Client: What is the target?

Consultant: It is a carrier domain-containing protein from Micromonosporaceae, possibly just one domain of it. The site is mostly helical, mixing hydrophobic and charged side chains.

Client: The target sequence is: MSIEVSHVLQVVLDAWERTLGIEGIHRDDNFFELGGDSITAIRMVPLISDATGADLGPMAVFDYPTPQGMAEGVVSLLESE

The starting antibody Fv, with heavy (HC) and light (LC) chains each numbered sequentially, is: VH: QVQLQQSGADLVRPGASVKLSCTASGFDIIDNYMHWVKQRPEQGLEWIGRILPLDGDTKYAPKFQDKATLTADTSSNTAYLQLSSLTSEDTAVYYCGRLPQQNSWGQGTTLTVSS VL: DIVMTQSQKLMSTSVGDRVSITCKASQIVNIFLAWYQQKPGQSPKPLIYLANIRQTGVPDRFTGSGSGTDFTLTINNVQSDDLADYFCLQFKNEVVTFGAGTKLELK

A model of the two together, with the target as the first chain:
């Protein structure tokens, strides 16, 4: 079964909510506007890498500052492998 | 290639403490959640907890909060599980790994607690 | 804690059969469900992630299905190499929990 953006989006939203300690994050919310910083990004990114198998670096949130953008980025990385 | 090499089998007496090790190669543990799992025959798998070595953040299953202490040494790329006040119920195989998808589990360490 | 229930402890099968191993969560875990295989004397080995995504190198005859609370691992065309214990685990919350396992053996 191929991994889809909708699956990865669920993973991303869950990881963001757990690390930021808030609920109801929307797919277009900005990580830093929600109160995220470098420390929370370092805690958050491995949760997504572990769940999806994508090799994300700690800077991923700067490249993809919204959950939708990050989910699309993860799928793109997995498809380019 | 990714490998997790765990310390060898250990035989200890009740009431003692033991520190099990798990050394990674092929990736740095500093920014990876390192998990520990206990397995006893007939009891299945039990999650002990995990650590993020970068900042030492830990989470434990409630059953293990007073039994287990997770630490890490990023300079040696090694995660540790310390078990205290050992009893026969601590006799088990202990695994370290990254969960759930990352393809890296250690080979397991058999701990035997015997008087 | 989320309790993971595998109602079948032991399943007997024959080479070439189709078997289905079920796993039920006590709370909704959405897609945050994985399946592991374990052979005697070996570490658990990942098979399926995110309910239905196969790990690289896992044969197509292994499929995962379900979402929410009810999940199934299906093995088509069972091979002798597939005889093992199969565990589900959930990773929705910070505390990971495992099913008790289902042992697959030959008739």
């Amino acid at each position: 079964m191929s991994i889809e953006v909708s699956h990865v989006l669920q993973v991303v939203l869950d990881a963001w909510e757990r690390t930021l300690g808030i609920e109801g994050i929307h797919r277009d919310d900005n990580f830093f506007e929600l109160g995220g910083d470098s420390i929370t990004a370092i805690r958050m990114v491995p949760l997504i890498s572990d769940a999806t198998g994508a090799d994300l670096g700690p800077m991923a949130v700067f490249d993809y500052p919204t959950p939708q953008g990050m989910a699309e980025g993860v799928v793109s990385l997995l498809e380019s492998e | 290639q990714v490998q997790l090499q765990q310390s060898g089998a250990d035989l200890v007496r009740p009431g003692a403490s033991v520190k099990l090790s798990c050394t990674a190669s092929g990736f740095d543990i500093i920014d990876n959640y390192m998990h520990w799992v206990k397995q006893r025959p007939e009891q299945g798998l039990e999650w002990i907890g995990r650590i993020l070595p970068l900042d030492g953040d830990t989470k434990y299953a409630p059953k293990f909060q007073d039994k287990a202490t997770l630490t890490a040494d990023t300079s040696s790329n090694t995660a540790y599980l310390q078990l205290s006040s050992l009893t026969s119920e601590d006799t088990a195989v202990y695994y370290c790994g990254r969960l759930p998808q990352q393809n890296s589990w250690g080979q397991g360490t058999t701990l035997t607690v015997s008087s | 804690d989320i309790v993971m229930t595998q109602s079948q402890k032991l399943m007997s099968t024959s080479v070439g059969d189709r078997v289905s191993i079920t796993c039920k969560a006590s709370q909704i875990v959405n897609i945050f469900l994985a399946w592991y295989q374990q052979k005697p004397g070996q570490s658990p080995k990942p098979l399926i992630y995110l309910a239905n995504i196969r790990q690289t190198g896992v044969p197509d005859r292994f499929t995962g299905s379900g979402s929410g609370t009810d999940f199934t691992l299906t093995i088509n065309n069972v091979q002798s190499d597939d005889l093992a214990d199969y565990f589900c685990l959930q990773f929705k919350n910070e505390v990971v929990t495992f099913g008790a396992g289902t042992k697959l053996e030959l008739k």

How should I read the outcomes?

Consultant: Every structure and outcome here is computed, and none has experimental confirmation.

Client: The first trial makes HC Asp31 to Phe in CDR-H1 and LC Phe32 to Tyr in CDR-L1. What happens?

Consultant: The pair outperforms the start in silico and becomes the running best. HC Asp31 only grazes target Pro46, whereas Phe rests against target Pro58. LC Tyr32 keeps the contact with target Val11 and turns packing against Asp14 into a hydrogen bond, as its added hydroxyl allows. HC His35 also gains a hydrogen bond to target Asp50, though several contacts with Ile42 and Arg43 go. Either replacement could be responsible.

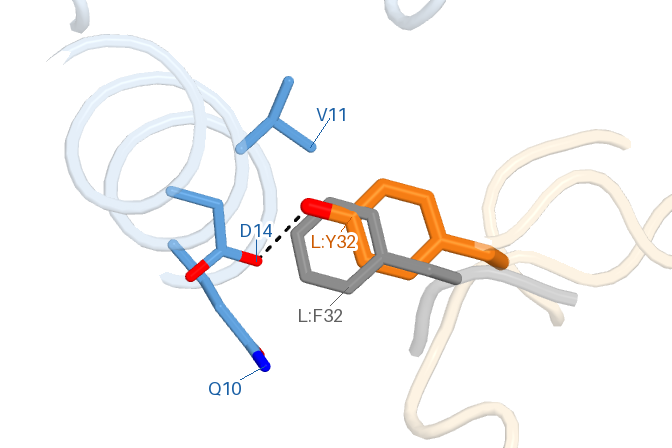
LC Phe32 to Tyr, with the old side chain gray, the new one orange, and target Gln10, Val11 and Asp14 blue. These views use one predicted model apiece and draw its polar contacts as dashes; the description keeps to bonds found in a majority of the models.

Client: What about LC Tyr49 to Phe, in the framework, with LC Leu50 to Pro in CDR-L2?

Consultant: That scores far below the running best. Phe49 still lies against target Thr52 and adds Gly53, but Pro50 gives up leucine's backbone hydrogen bond to target His7 and most of its contact with Val11. Proline's constrained backbone may suit this loop poorly, although its effect is not isolated.

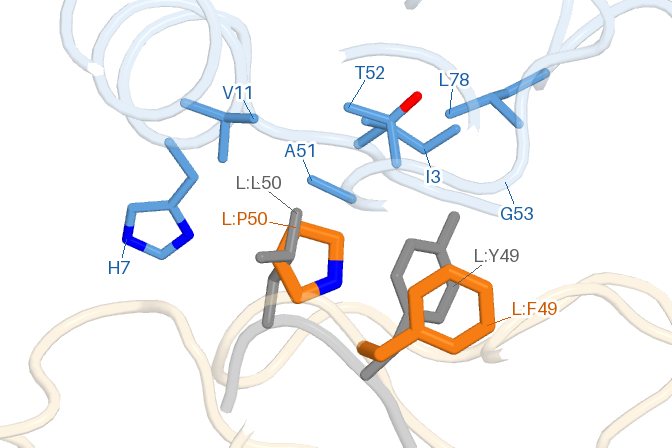
LC Tyr49 to Phe and Leu50 to Pro, with target His7, Val11, Thr52 and Gly53.

Client: And HC Tyr33 to Glu in CDR-H1, with LC Asn93 to Leu in CDR-L3?

Consultant: It is a large predicted loss. Tyr33 covers target Pro46, Leu47 and Asp50. Glu abandons the first two and, despite a backbone hydrogen bond, sets negative charge beside Asp50. Leu93 cannot replace asparagine's hydrogen bond to target Arg18. Both look like chemical mismatches.

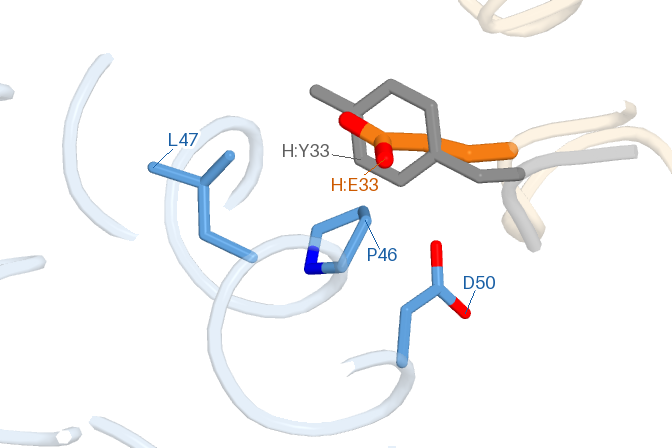
HC Tyr33 to Glu, with target Pro46, Leu47 and Asp50.

Client: How does HC Asp55 to Trp, in CDR-H2, fare with LC Tyr32 to Met?

Consultant: The calculation strongly disfavors it. The replacements remove the groups behind a salt bridge to target Arg43 and a hydrogen bond to target Asp14. That may be the cause, but the modelled complex is too uncertain to show new contacts.

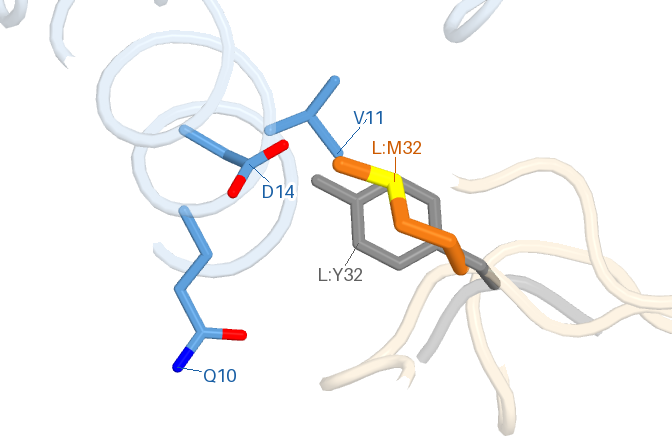
LC Tyr32 to Met, with target Gln10, Val11 and Asp14.

Client: Suppose we make HC Tyr33 to Gly and, in CDR-H3, HC Arg98 to Pro?

Consultant: That is expected to hurt badly. Without the ring, position 33 only brushes target Pro46 and Asp50, and Pro98 loses arginine's salt bridge to the target's Asp55. HC Phe31 and Asn32 find new contacts, which apparently cannot compensate.

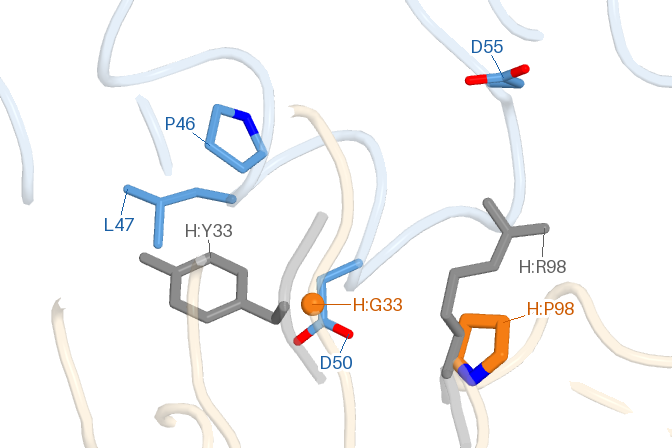
HC Tyr33 to Gly and Arg98 to Pro, with target Pro46, Leu47, Asp50 and Asp55.

Client: What of HC Leu54 to Ser in CDR-H2, with LC Tyr32 to Glu?

Consultant: It underperforms severely in silico. Leu54 lies against target Arg43, and serine offers much less surface. Glu32 would bring an acid to where tyrosine meets target Val11 and Asp14. Repulsion is plausible, but no reliable binding arrangement emerges to check it against.

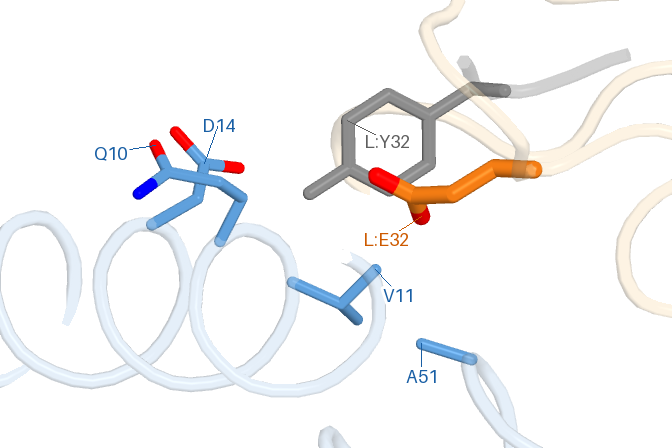
LC Tyr32 to Glu, with target Gln10, Val11, Asp14 and Ala51.

Client: Next comes HC Asp55 to Leu, with LC Ile31 to Val in CDR-L1.

Consultant: This scores below the running best. Leu55 still touches target Arg43 but cannot form the salt bridge. The shorter Val31 keeps target His7 and lets go of Gln10. The missing charge pair is a reasonable suspect, though both positions lose something.

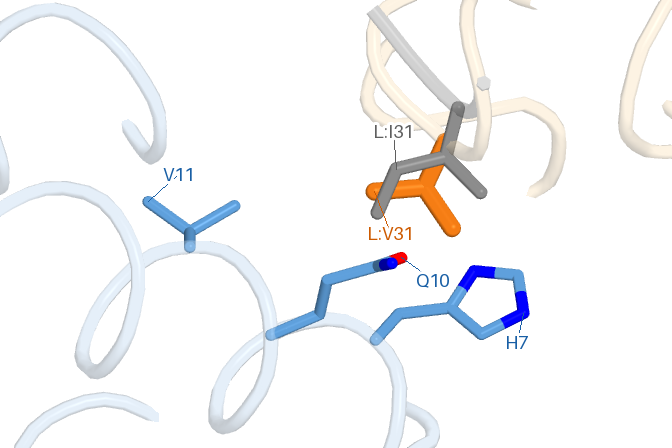
LC Ile31 to Val, with target His7, Gln10 and Val11.

Client: And HC Gln101 to Met in CDR-H3, with LC Leu50 to Thr?

Consultant: The prediction is essentially unchanged, so the running best stays. Position 101 trades contact with target Gly53 for packing on Ala51 and a backbone-to-backbone hydrogen bond with Asp50. Thr50 largely withdraws from target His7 and Val11, and HC His35 loses its bond to Asp50. Gains and losses may cancel.

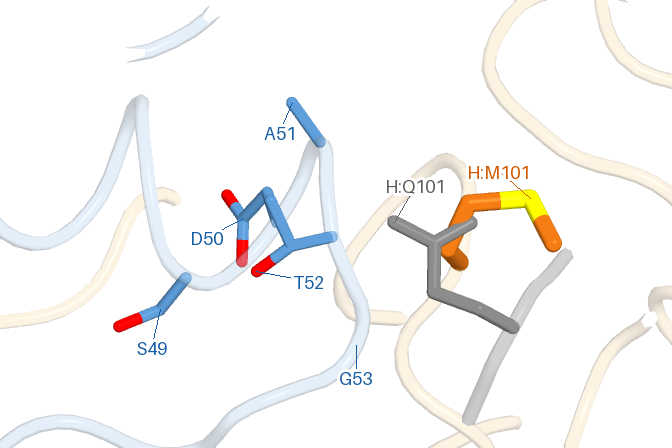
HC Gln101 to Met, with target Asp50, Ala51 and Gly53.

Client: What do HC Leu52 to Ile, in CDR-H2, and LC Leu50 to Ile do?

Consultant: They give a predicted loss. The isoleucines keep the contacts with target Pro46 and Val11, respectively, but LC position 50 loses its backbone hydrogen bond to target His7. The threonine design lacks that bond too and holds level, so the contacts do not fully explain this result.

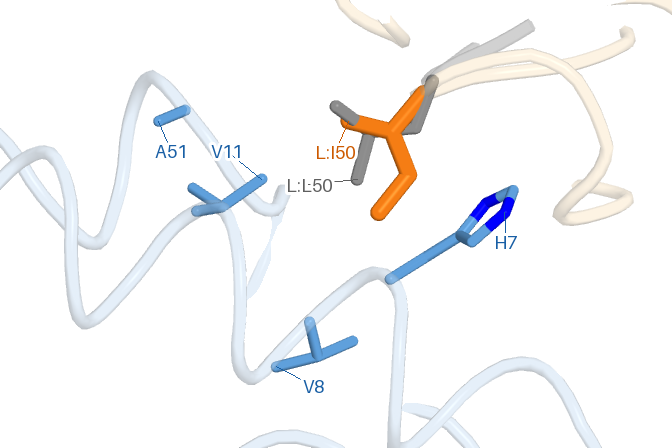
LC Leu50 to Ile, with target His7, Val8, Val11 and Ala51.

Client: How about HC Pro53 to Ala in CDR-H2, with LC Ala51 to Ile in CDR-L2?

Consultant: The calculation favors the pair, which becomes the running best. LC Ala51 makes no lasting contact, while the larger Ile reaches target His7. HC position 53 stays clear of the target either way, and LC Asn93 loses its hydrogen bond to target Arg18. The added packing is the visible explanation, but removing proline could also help the loop.

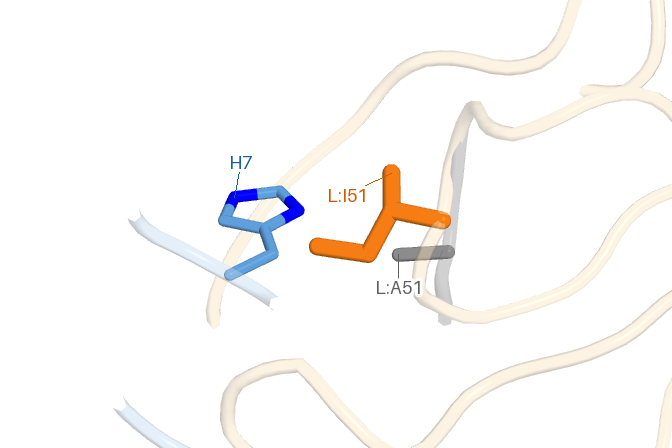
LC Ala51 to Ile, with target His7.

Client: And HC Asp55 to Asn, with LC Tyr49 to Trp?

Consultant: That falls far below the running best in silico. Asn resembles Asp in shape but lacks its charge, and the salt bridge to target Arg43 disappears. The bulkier Trp49 loses packing and a hydrogen bond at target Thr52, bonding instead to the backbone of Ala51. Designs without the HC Asp55 charge keep losing, which suggests it matters, though it never changes alone.

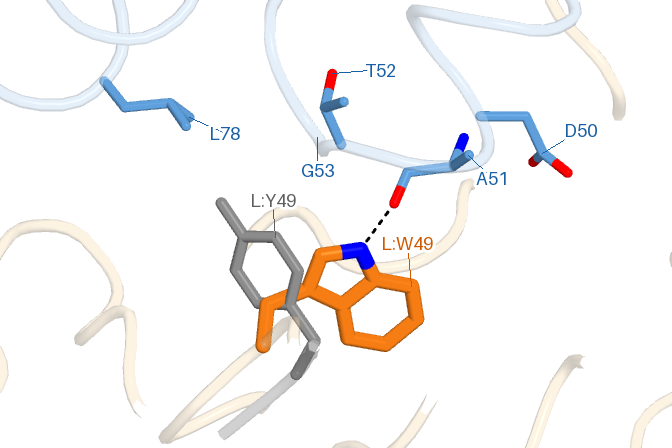
LC Tyr49 to Trp, with target Ala51, Thr52 and Leu78.

Client: What happens with HC Phe31 to Ser and HC Arg98 to Asp?

Consultant: The pair is strongly disfavored by the calculation. The small Ser31 no longer reaches target Pro58. Reversing the charge at 98 removes the salt bridge to target Asp55 and puts an acid near target Asp50, which probably repels it.

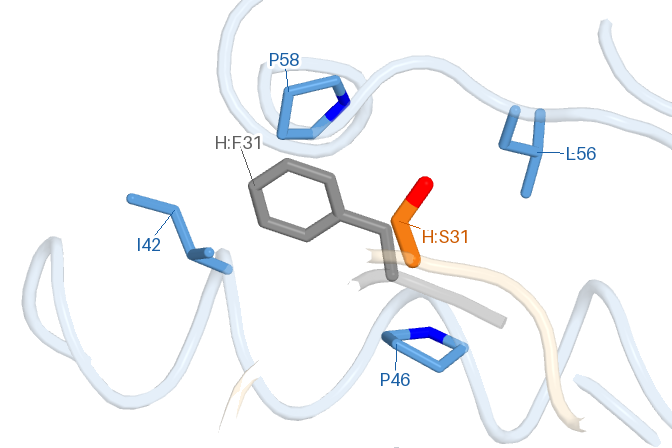
HC Phe31 to Ser, with target Ile42, Pro46, Leu56 and Pro58.

Client: What about LC Ile31 to Val with LC Phe91 to Tyr, in CDR-L3?

Consultant: This is a predicted gain and becomes the running best. Tyr91 keeps the packing on target Ala51 and adds a hydrogen bond to its backbone. HC Pro100 and LC Tyr32 also reach that alanine, while some packing on target Asp50 goes. Val31 again keeps His7 and drops Gln10. Since valine also appears in a losing pair, the new hydroxyl is the likelier contributor, though unproven.

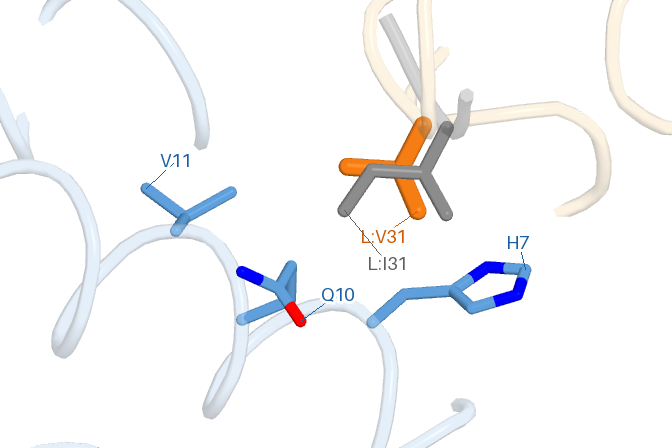
LC Ile31 to Val, with target His7, Gln10 and Val11.

Client: And HC Tyr33 to Pro, with LC Ile53 to Arg in CDR-L2?

Consultant: It is expected to hurt considerably. Arg53, replacing a residue that hardly meets the target, gains a salt bridge to target Glu4 and a hydrogen bond to the backbone of Leu78. But Pro33 loses tyrosine's hydrogen bond to target Arg43 and its contact with Leu47, and HC Asp57 loses a salt bridge to Arg43. As with Glu and Gly, the missing ring is a likely cause.

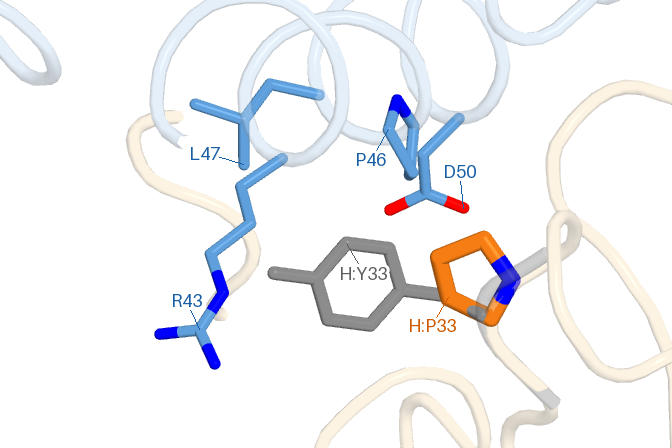
HC Tyr33 to Pro, with target Arg43, Pro46, Leu47 and Asp50.

Client: How do HC Gln102 to Ser and HC Asn103 to Arg fare, both in CDR-H3?

Consultant: They score about level with the running best and are not kept. Neither position holds a stable contact with the target before or after, which may explain the tolerance.

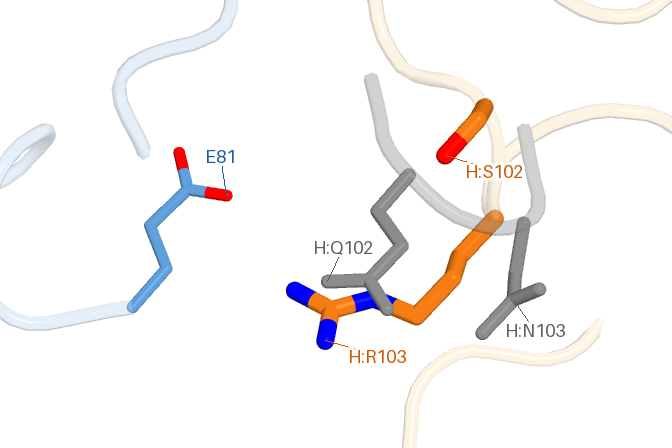
HC Gln102 to Ser and Asn103 to Arg, with target Glu81.

Client: Which design is best overall?

Consultant: It carries HC Asp31 to Phe and Pro53 to Ala, plus LC Ile31 to Val, Phe32 to Tyr, Ala51 to Ile and Phe91 to Tyr. It far outperforms the start in silico, with a confidently modelled interface.

Its sequences are: VH: QVQLQQSGADLVRPGASVKLSCTASGFDIIFNYMHWVKQRPEQGLEWIGRILALDGDTKYAPKFQDKATLTADTSSNTAYLQLSSLTSEDTAVYYCGRLPQQNSWGQGTTLTVSS VL: DIVMTQSQKLMSTSVGDRVSITCKASQIVNVYLAWYQQKPGQSPKPLIYLINIRQTGVPDRFTGSGSGTDFTLTINNVQSDDLADYFCLQYKNEVVTFGAGTKLELK

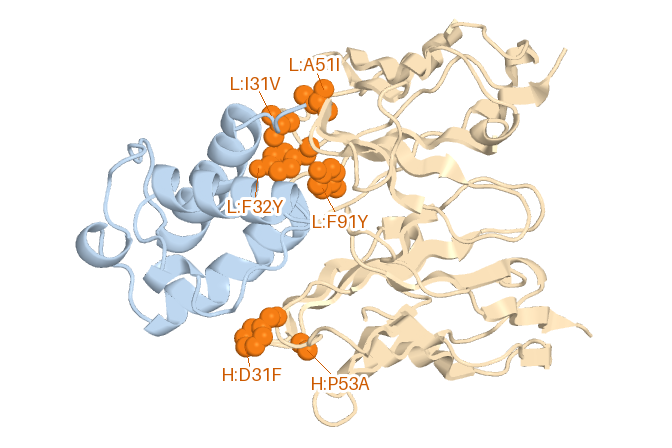
The final complex, with the target pale blue, the binder pale orange, and side chains that differ from the start as orange spheres.

Client: So what does this target want from a binder?

Consultant: Bearing in mind that replacements come in pairs, the predictions favor aromatic rings on its hydrophobic patches: HC Tyr33 over target Pro46 and Leu47, and HC Phe31 against Pro58. They favor tyrosine where a ring can also hydrogen-bond, as LC Tyr32 does with target Asp14 and LC Tyr91 with the Ala51 backbone. Aliphatic LC Leu50 and Ile51 suit the surface around target His7 and Val11.

They also favor matched charges: acidic HC Asp55 and Asp57 for target Arg43, and basic HC Arg98 toward target Asp55. They disfavor stripping those rings, neutralizing HC Asp55, placing proline at contact positions, and adding acids near target Asp14 or Asp50.